# A helical minibinder against a GGDEF domain protein

The starting design was an 81-residue helical minibinder that laid its fourth helix across a GGDEF domain-containing protein from Pseudomonadaceae. All structures here, and all gains, losses and ties in binding, were computed rather than measured.

Target sequence: MRDPLTGLANRTALQQHLSQALSRNQRRQELLAVMLIDLDGFKPINDLYGHGFGDLVLAEVAQRLNLQMRESDLAARLGGDEFVMVCESVQSAEAVQQLAERLLDRLNQPMTLEGHTVHVAASIGIALSHDEDDTKTLIRRADAAMYQAKAAGRNRTQFG

Starting binder: MLEEELIQLFYDLEDLLIENDEDADLEELYEELKKSNEEVFEELSKEEILVFIVNFMSYYYANRGDVDPEEFIKEYEEYVQ

Along helix 4, binder L50, V54 and M57 covered a hydrophobic patch made by target P44, I45 and L48. Binder S58 met target H119, while Y61, A62 and R64 reached the target loop carrying R154 and N155. Binder E22, L26 and Y79 supplied flanking contacts.

## Helix 4 and its flanks

Round 1 tried M57Y/Y61H. The methionine had rested on target P44, and the tyrosine on target D40, G41 and R154. Basically, the pair pushed predicted binding downward. The complex could not be placed reliably, so there were no new contacts to say which substitution was responsible.

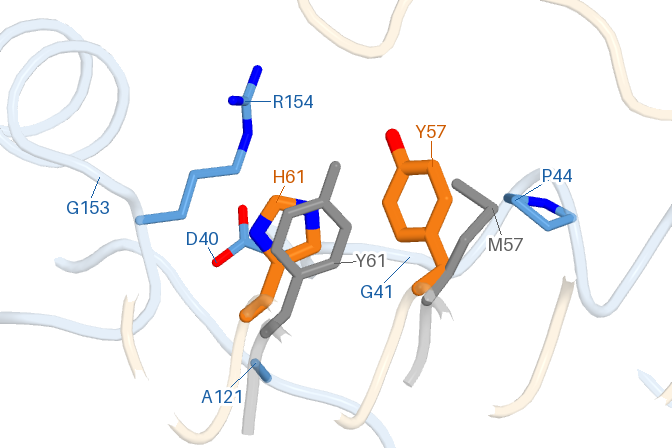
M57Y/Y61H near target D40, P44 and R154, with old side chains gray, new ones orange and target residues blue. Each close-up shows one of several predicted models, with close polar atoms joined by dashes; the text follows the consensus of the predictions, so the two can differ.

Round 2, M57L/S58L, changed the same methionine and the serine that hydrogen-bonded to the backbone of target H119. The predicted direction for binding was flat. Binder L57 still covered target P44, and L58 lay against target I45, V118 and H119. The added hydrophobic contact may have offset the loss of the hydrogen bond and of binder E22's salt bridges.

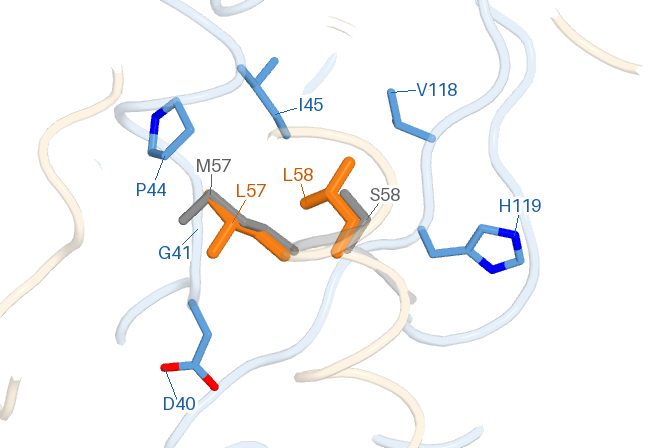
M57L/S58L with target P44, I45, V118 and H119.

Round 3 was E22Q/S58T/Y79H. Besides the serine, it replaced a glutamate paired with target K150 and R154, and a tyrosine hydrogen-bonded to target Y49 and H116. With these substitutions, the modelled association seemed to hold. Binder T58 sat against target I45 and H119, while Q22 and H79 only grazed the surface. The glutamate had also been near target D40 and D81, so removing its charge perhaps relieved repulsion as well as costing attraction.

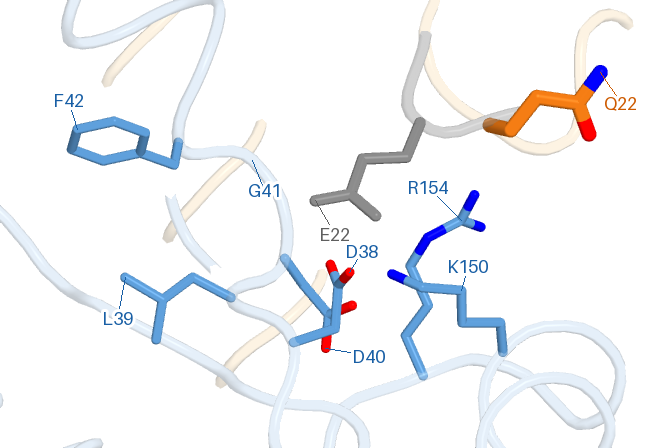
E22Q with target D40, G41, K150 and R154.

Round 4, V54I/S58E/Y79N, altered that serine and tyrosine again, along with the valine seated on target P44, I45 and L48. By prediction, this was likely a large setback. No dependable binding mode emerged. Crowding at the valine's site or a charge beside the hydrophobic patch could each be costly, but neither was tested alone.

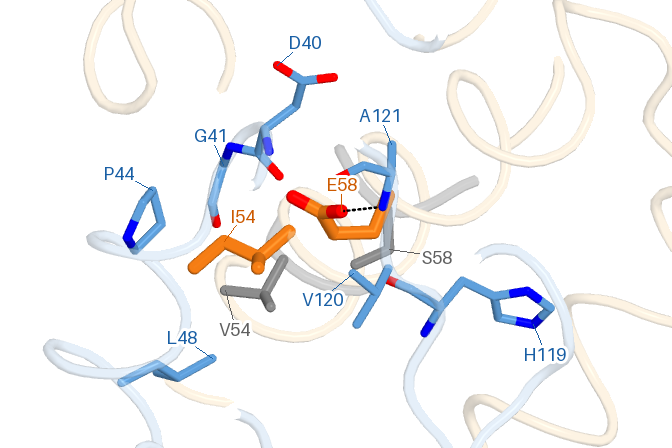
V54I/S58E with target P44, L48 and H119.

Round 5 made L26R/Y79W, replacing a leucine that leaned on target D47 and L48 and the tyrosine bonded to target Y49 and H116. What happened to computed binding was that it stayed put. The binder shifted, with W79 against target Y49, F53, H116 and V118, and R26 hardly engaged. The larger ring may have compensated for the lost leucine packing and binder E22's broken salt bridges.

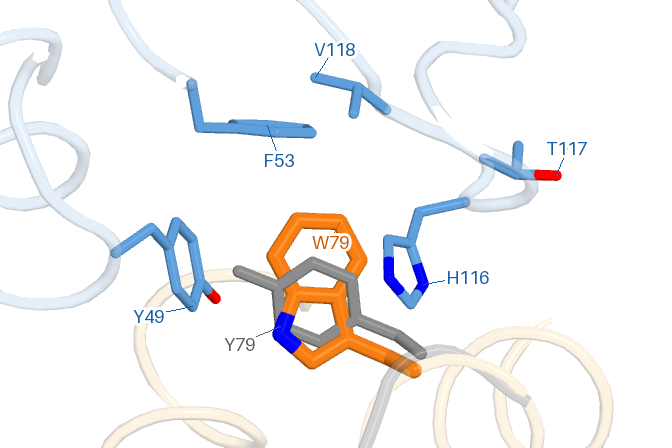
Y79W near target Y49, F53, H116 and V118, with the old binder laid onto the new pose.

Round 6 tried V51I/Y61L. The valine had merely brushed target L48 and Y49, whereas the tyrosine covered target D40, G41 and R154. Basically, these moved predicted binding nowhere. Binder I51 remained peripheral, and L61 still reached target D40 and R154, suggesting that an aromatic ring was dispensable there. The starting design was still the parent sequence.

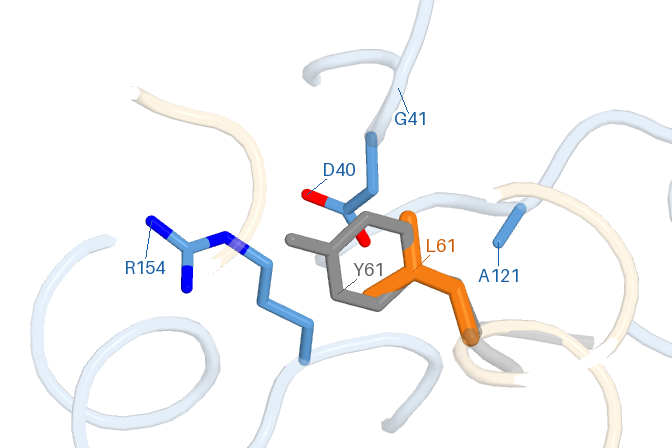
Y61L with target D40, G41 and R154.

## Around the end of helix 4

Round 7 introduced E32K/S36D/A62I. The first two positions, on helix 2, had no lasting contact with the target, and the alanine offered only a backbone hydrogen bond to target N155. The predicted direction for binding was sharply upward, and this became the parent sequence.

Binder I62 kept the backbone bond and added packing against target N108, H119 and A121. A larger hydrophobic side chain probably filled space that alanine had left open, outweighing lost salt bridges to target K150 and E101. Binder K32 and D36 stayed off the interface, though an indirect contribution could not be excluded.

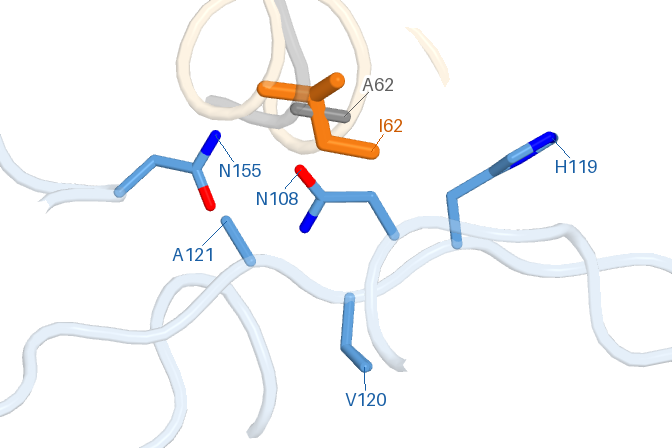
A62I with target N108, H119, A121 and N155.

Round 8 applied F10A/R64N to the new parent sequence. The phenylalanine lay outside the interface; the arginine bonded to the backbone of target N155 and lay against target R156, despite their like charges. With this pair, the modelled association seemed to deteriorate. Binder N64 bonded to the backbone of target R154 and N155 but no longer packed against R156. Either that loss or a loosening of the binder's fold around helix 1 might have been the cause.

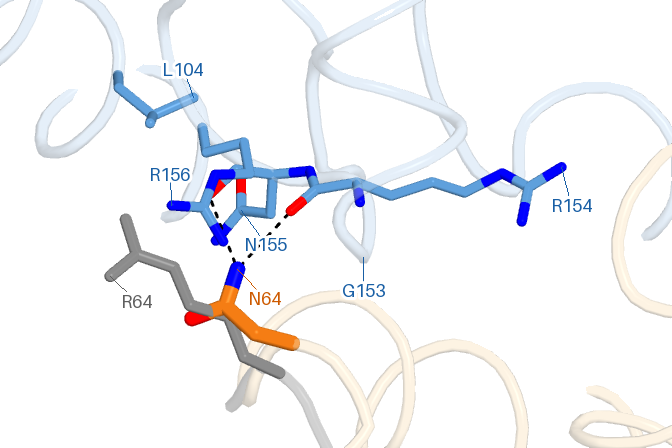
R64N with target R154, N155 and R156.

Round 9, N55Y/Y61T, replaced an asparagine that skimmed target T117 and the tyrosine over target D40, G41 and R154. The calculation made this a likely setback. Binder Y55 reached target H119, but T61 retained only target R154, and binder I62 lost target A121. Since leucine had been tolerated at position 61, threonine may have been too short or too polar.

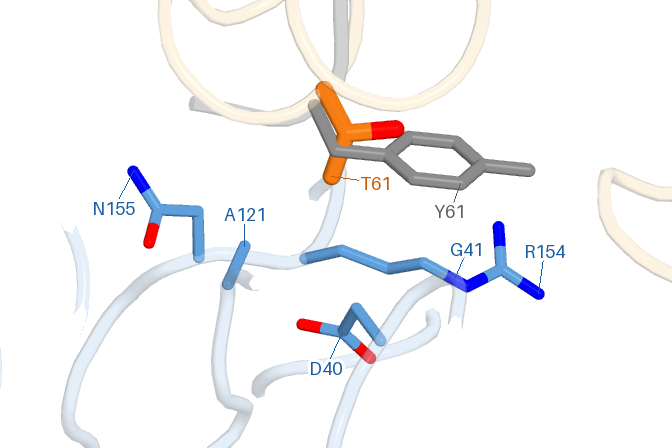
Y61T with target D40, G41 and R154.

## The binder's loops and their neighbours

Round 10 tried D25S/Y59Q. The aspartate sat near the similarly charged target D47, and the tyrosine had no regular partner on the target. What happened to predicted binding was that it fell steeply. No reliable pose remained to explain why, although removing a repulsion might have been expected to help.

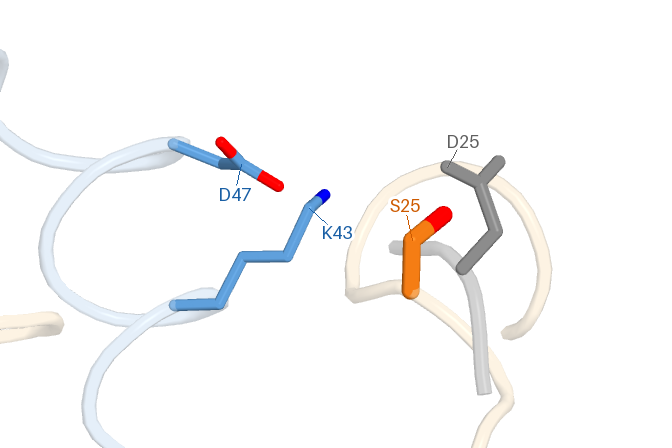
D25S near target K43 and D47, with the variant laid onto the earlier design's pose.

Round 11 was Y59Q/R64N/G65E. Of the old residues, only the arginine had engaged the target consistently, at N155 and R156. Basically, the combination pushed computed binding downward. Binder N64 bonded to the backbone of target R154, while Q59 and E65 just grazed target H119 and G153, respectively. These were probably a poor exchange for the arginine's contacts.

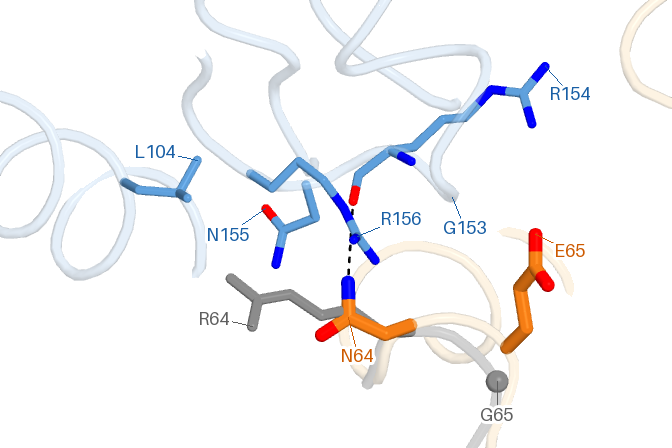
R64N/G65E with target G153, R154, N155 and R156.

Round 12 combined D25S/Y59Q/R64N, removing the aspartate near target D47, the unengaged tyrosine and the arginine on target N155 and R156. The predicted direction was far downward. Binder N64 hydrogen-bonded to target R156, Q59 brushed target H119, and S25 found no partner. Both variants carrying D25S had fared especially badly, hinting that the aspartate supported the binder's own loop, though Y59Q accompanied it each time.

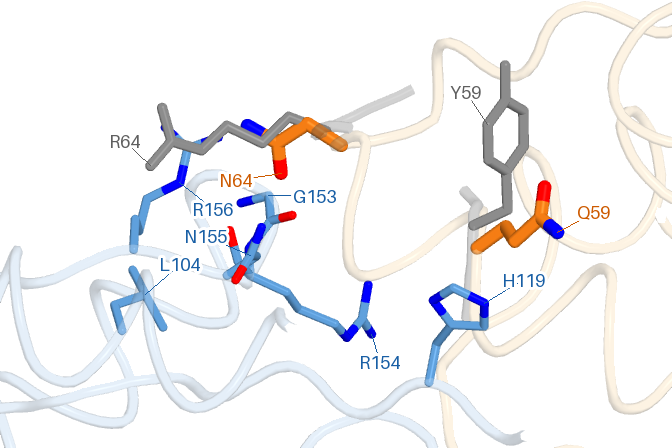
Y59Q/R64N with target H119, N155 and R156.

## The hydrophobic patch and helix 5

Round 13 made D21E/V51N/Y79F. The aspartate had no stable target contact, the valine skimmed target L48 and Y49, and the tyrosine bonded to target Y49 and H116 while resting on T117. With these changes, the predicted association seemed to weaken. Binder E21 gained a backbone bond to target R154 and N51 stayed marginal, but F79 disengaged. The missing hydroxyl may have mattered, yet histidine and tryptophan had given up the same bonds in variants that tied, so it was at most a partial explanation.

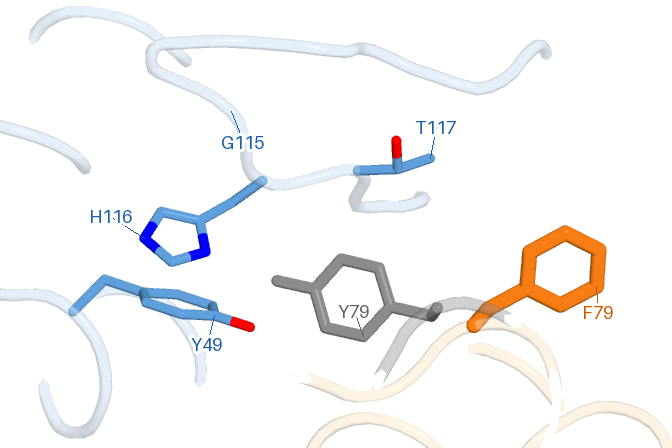
Y79F with target Y49, H116 and T117.

Round 14, V51A/V54Y/R64A, changed the peripheral valine, the valine on target P44, I45 and L48, and the arginine at target N155 and R156. As modelled, it was likely a setback. Binder Y54 covered the patch, reached target V118 and bonded to the backbone of target H119, while both alanines made only glancing contact. Binder S58 lost its own bond to that backbone, and L50 left target L48. The bulky ring may thus have displaced existing interactions, adding to the loss of the arginine.

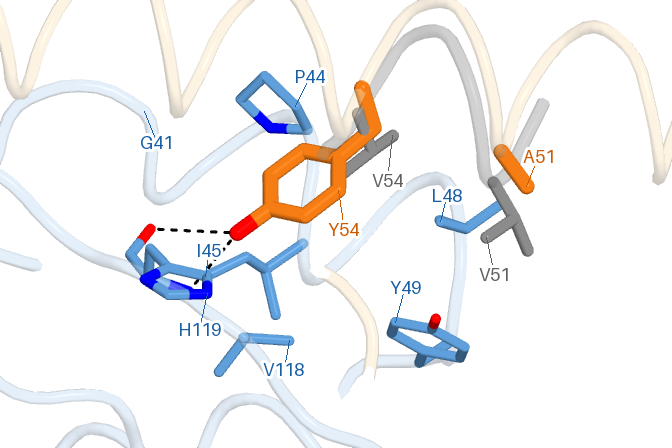
V51A/V54Y with target P44, I45, L48, V118 and H119.

## Beside target N155

Round 15 tried L16I/R64G, changing a helix 1 leucine outside the interface and the arginine lying on target R156. What happened to computed binding was that it went down. Binder G64 scarcely reached target G153 and R156, and the bond to target N155 was gone. Every variant lacking the arginine had lost ground, which suggested that its reach was useful, although it was never replaced alone.

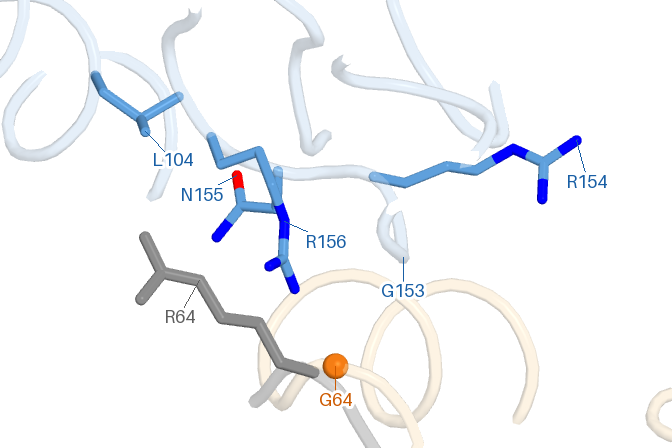
R64G with target G153, N155 and R156.

Round 16 was E43L/I62L. The glutamate, on helix 3, had no persistent target contact, and the isoleucine sat against target N108, H119 and A121. Basically, the pair pushed predicted binding upward, and both substitutions were kept. Binder L62 had the same partners as isoleucine, and L43 stayed off the interface, so the contacts did not explain the gain. Leucine may have suited the helix or the site better than a beta-branched residue, or E43L may have acted indirectly.

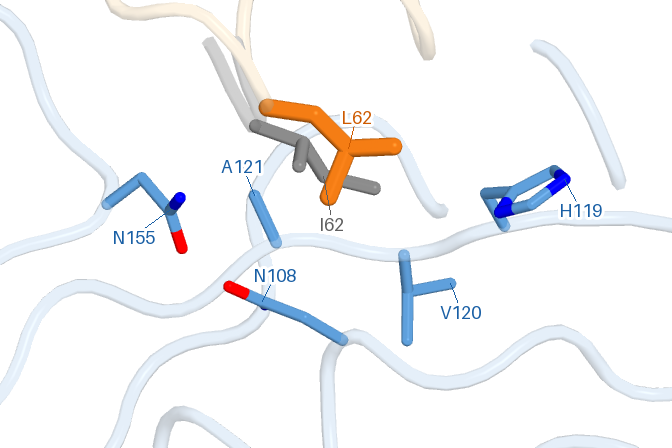
I62L with target N108, H119, A121 and N155.

## What the target asks of a binder

The best design carried E32K/S36D/E43L/A62L relative to the start. It had a confidently modelled interface and was predicted to bind far better.

Final binder: MLEEELIQLFYDLEDLLIENDEDADLEELYEKLKKDNEEVFELLSKEEILVFIVNFMSYYYLNRGDVDPEEFIKEYEEYVQ

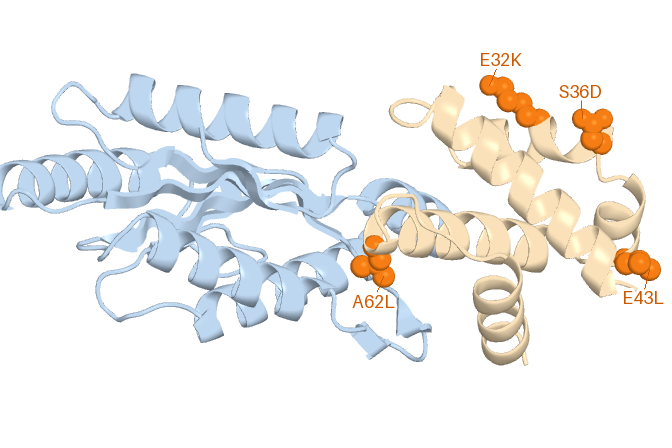
The whole final complex, with the target pale blue, the binder pale orange and side chains that differ from the start as orange spheres.

The predictions favored a sizeable aliphatic side chain at binder position 62, facing target N108, H119 and A121. Both improvements changed this position, though always alongside others. They also favored keeping binder L50, a compact V54 and methionine or leucine at 57 over the target's hydrophobic patch. Binder position 58 tolerated uncharged serine, threonine or leucine, 61 tolerated tyrosine or leucine, and 64 did best as arginine. On the flank, binder Y79 supplied hydrogen bonds, with tryptophan a possible alternative through packing.

With the caution that substitutions came in groups, the predictions argued against tyrosine at binder positions 54 or 57, a negative charge at 58, smaller polar residues at 61, and removing D25 or R64.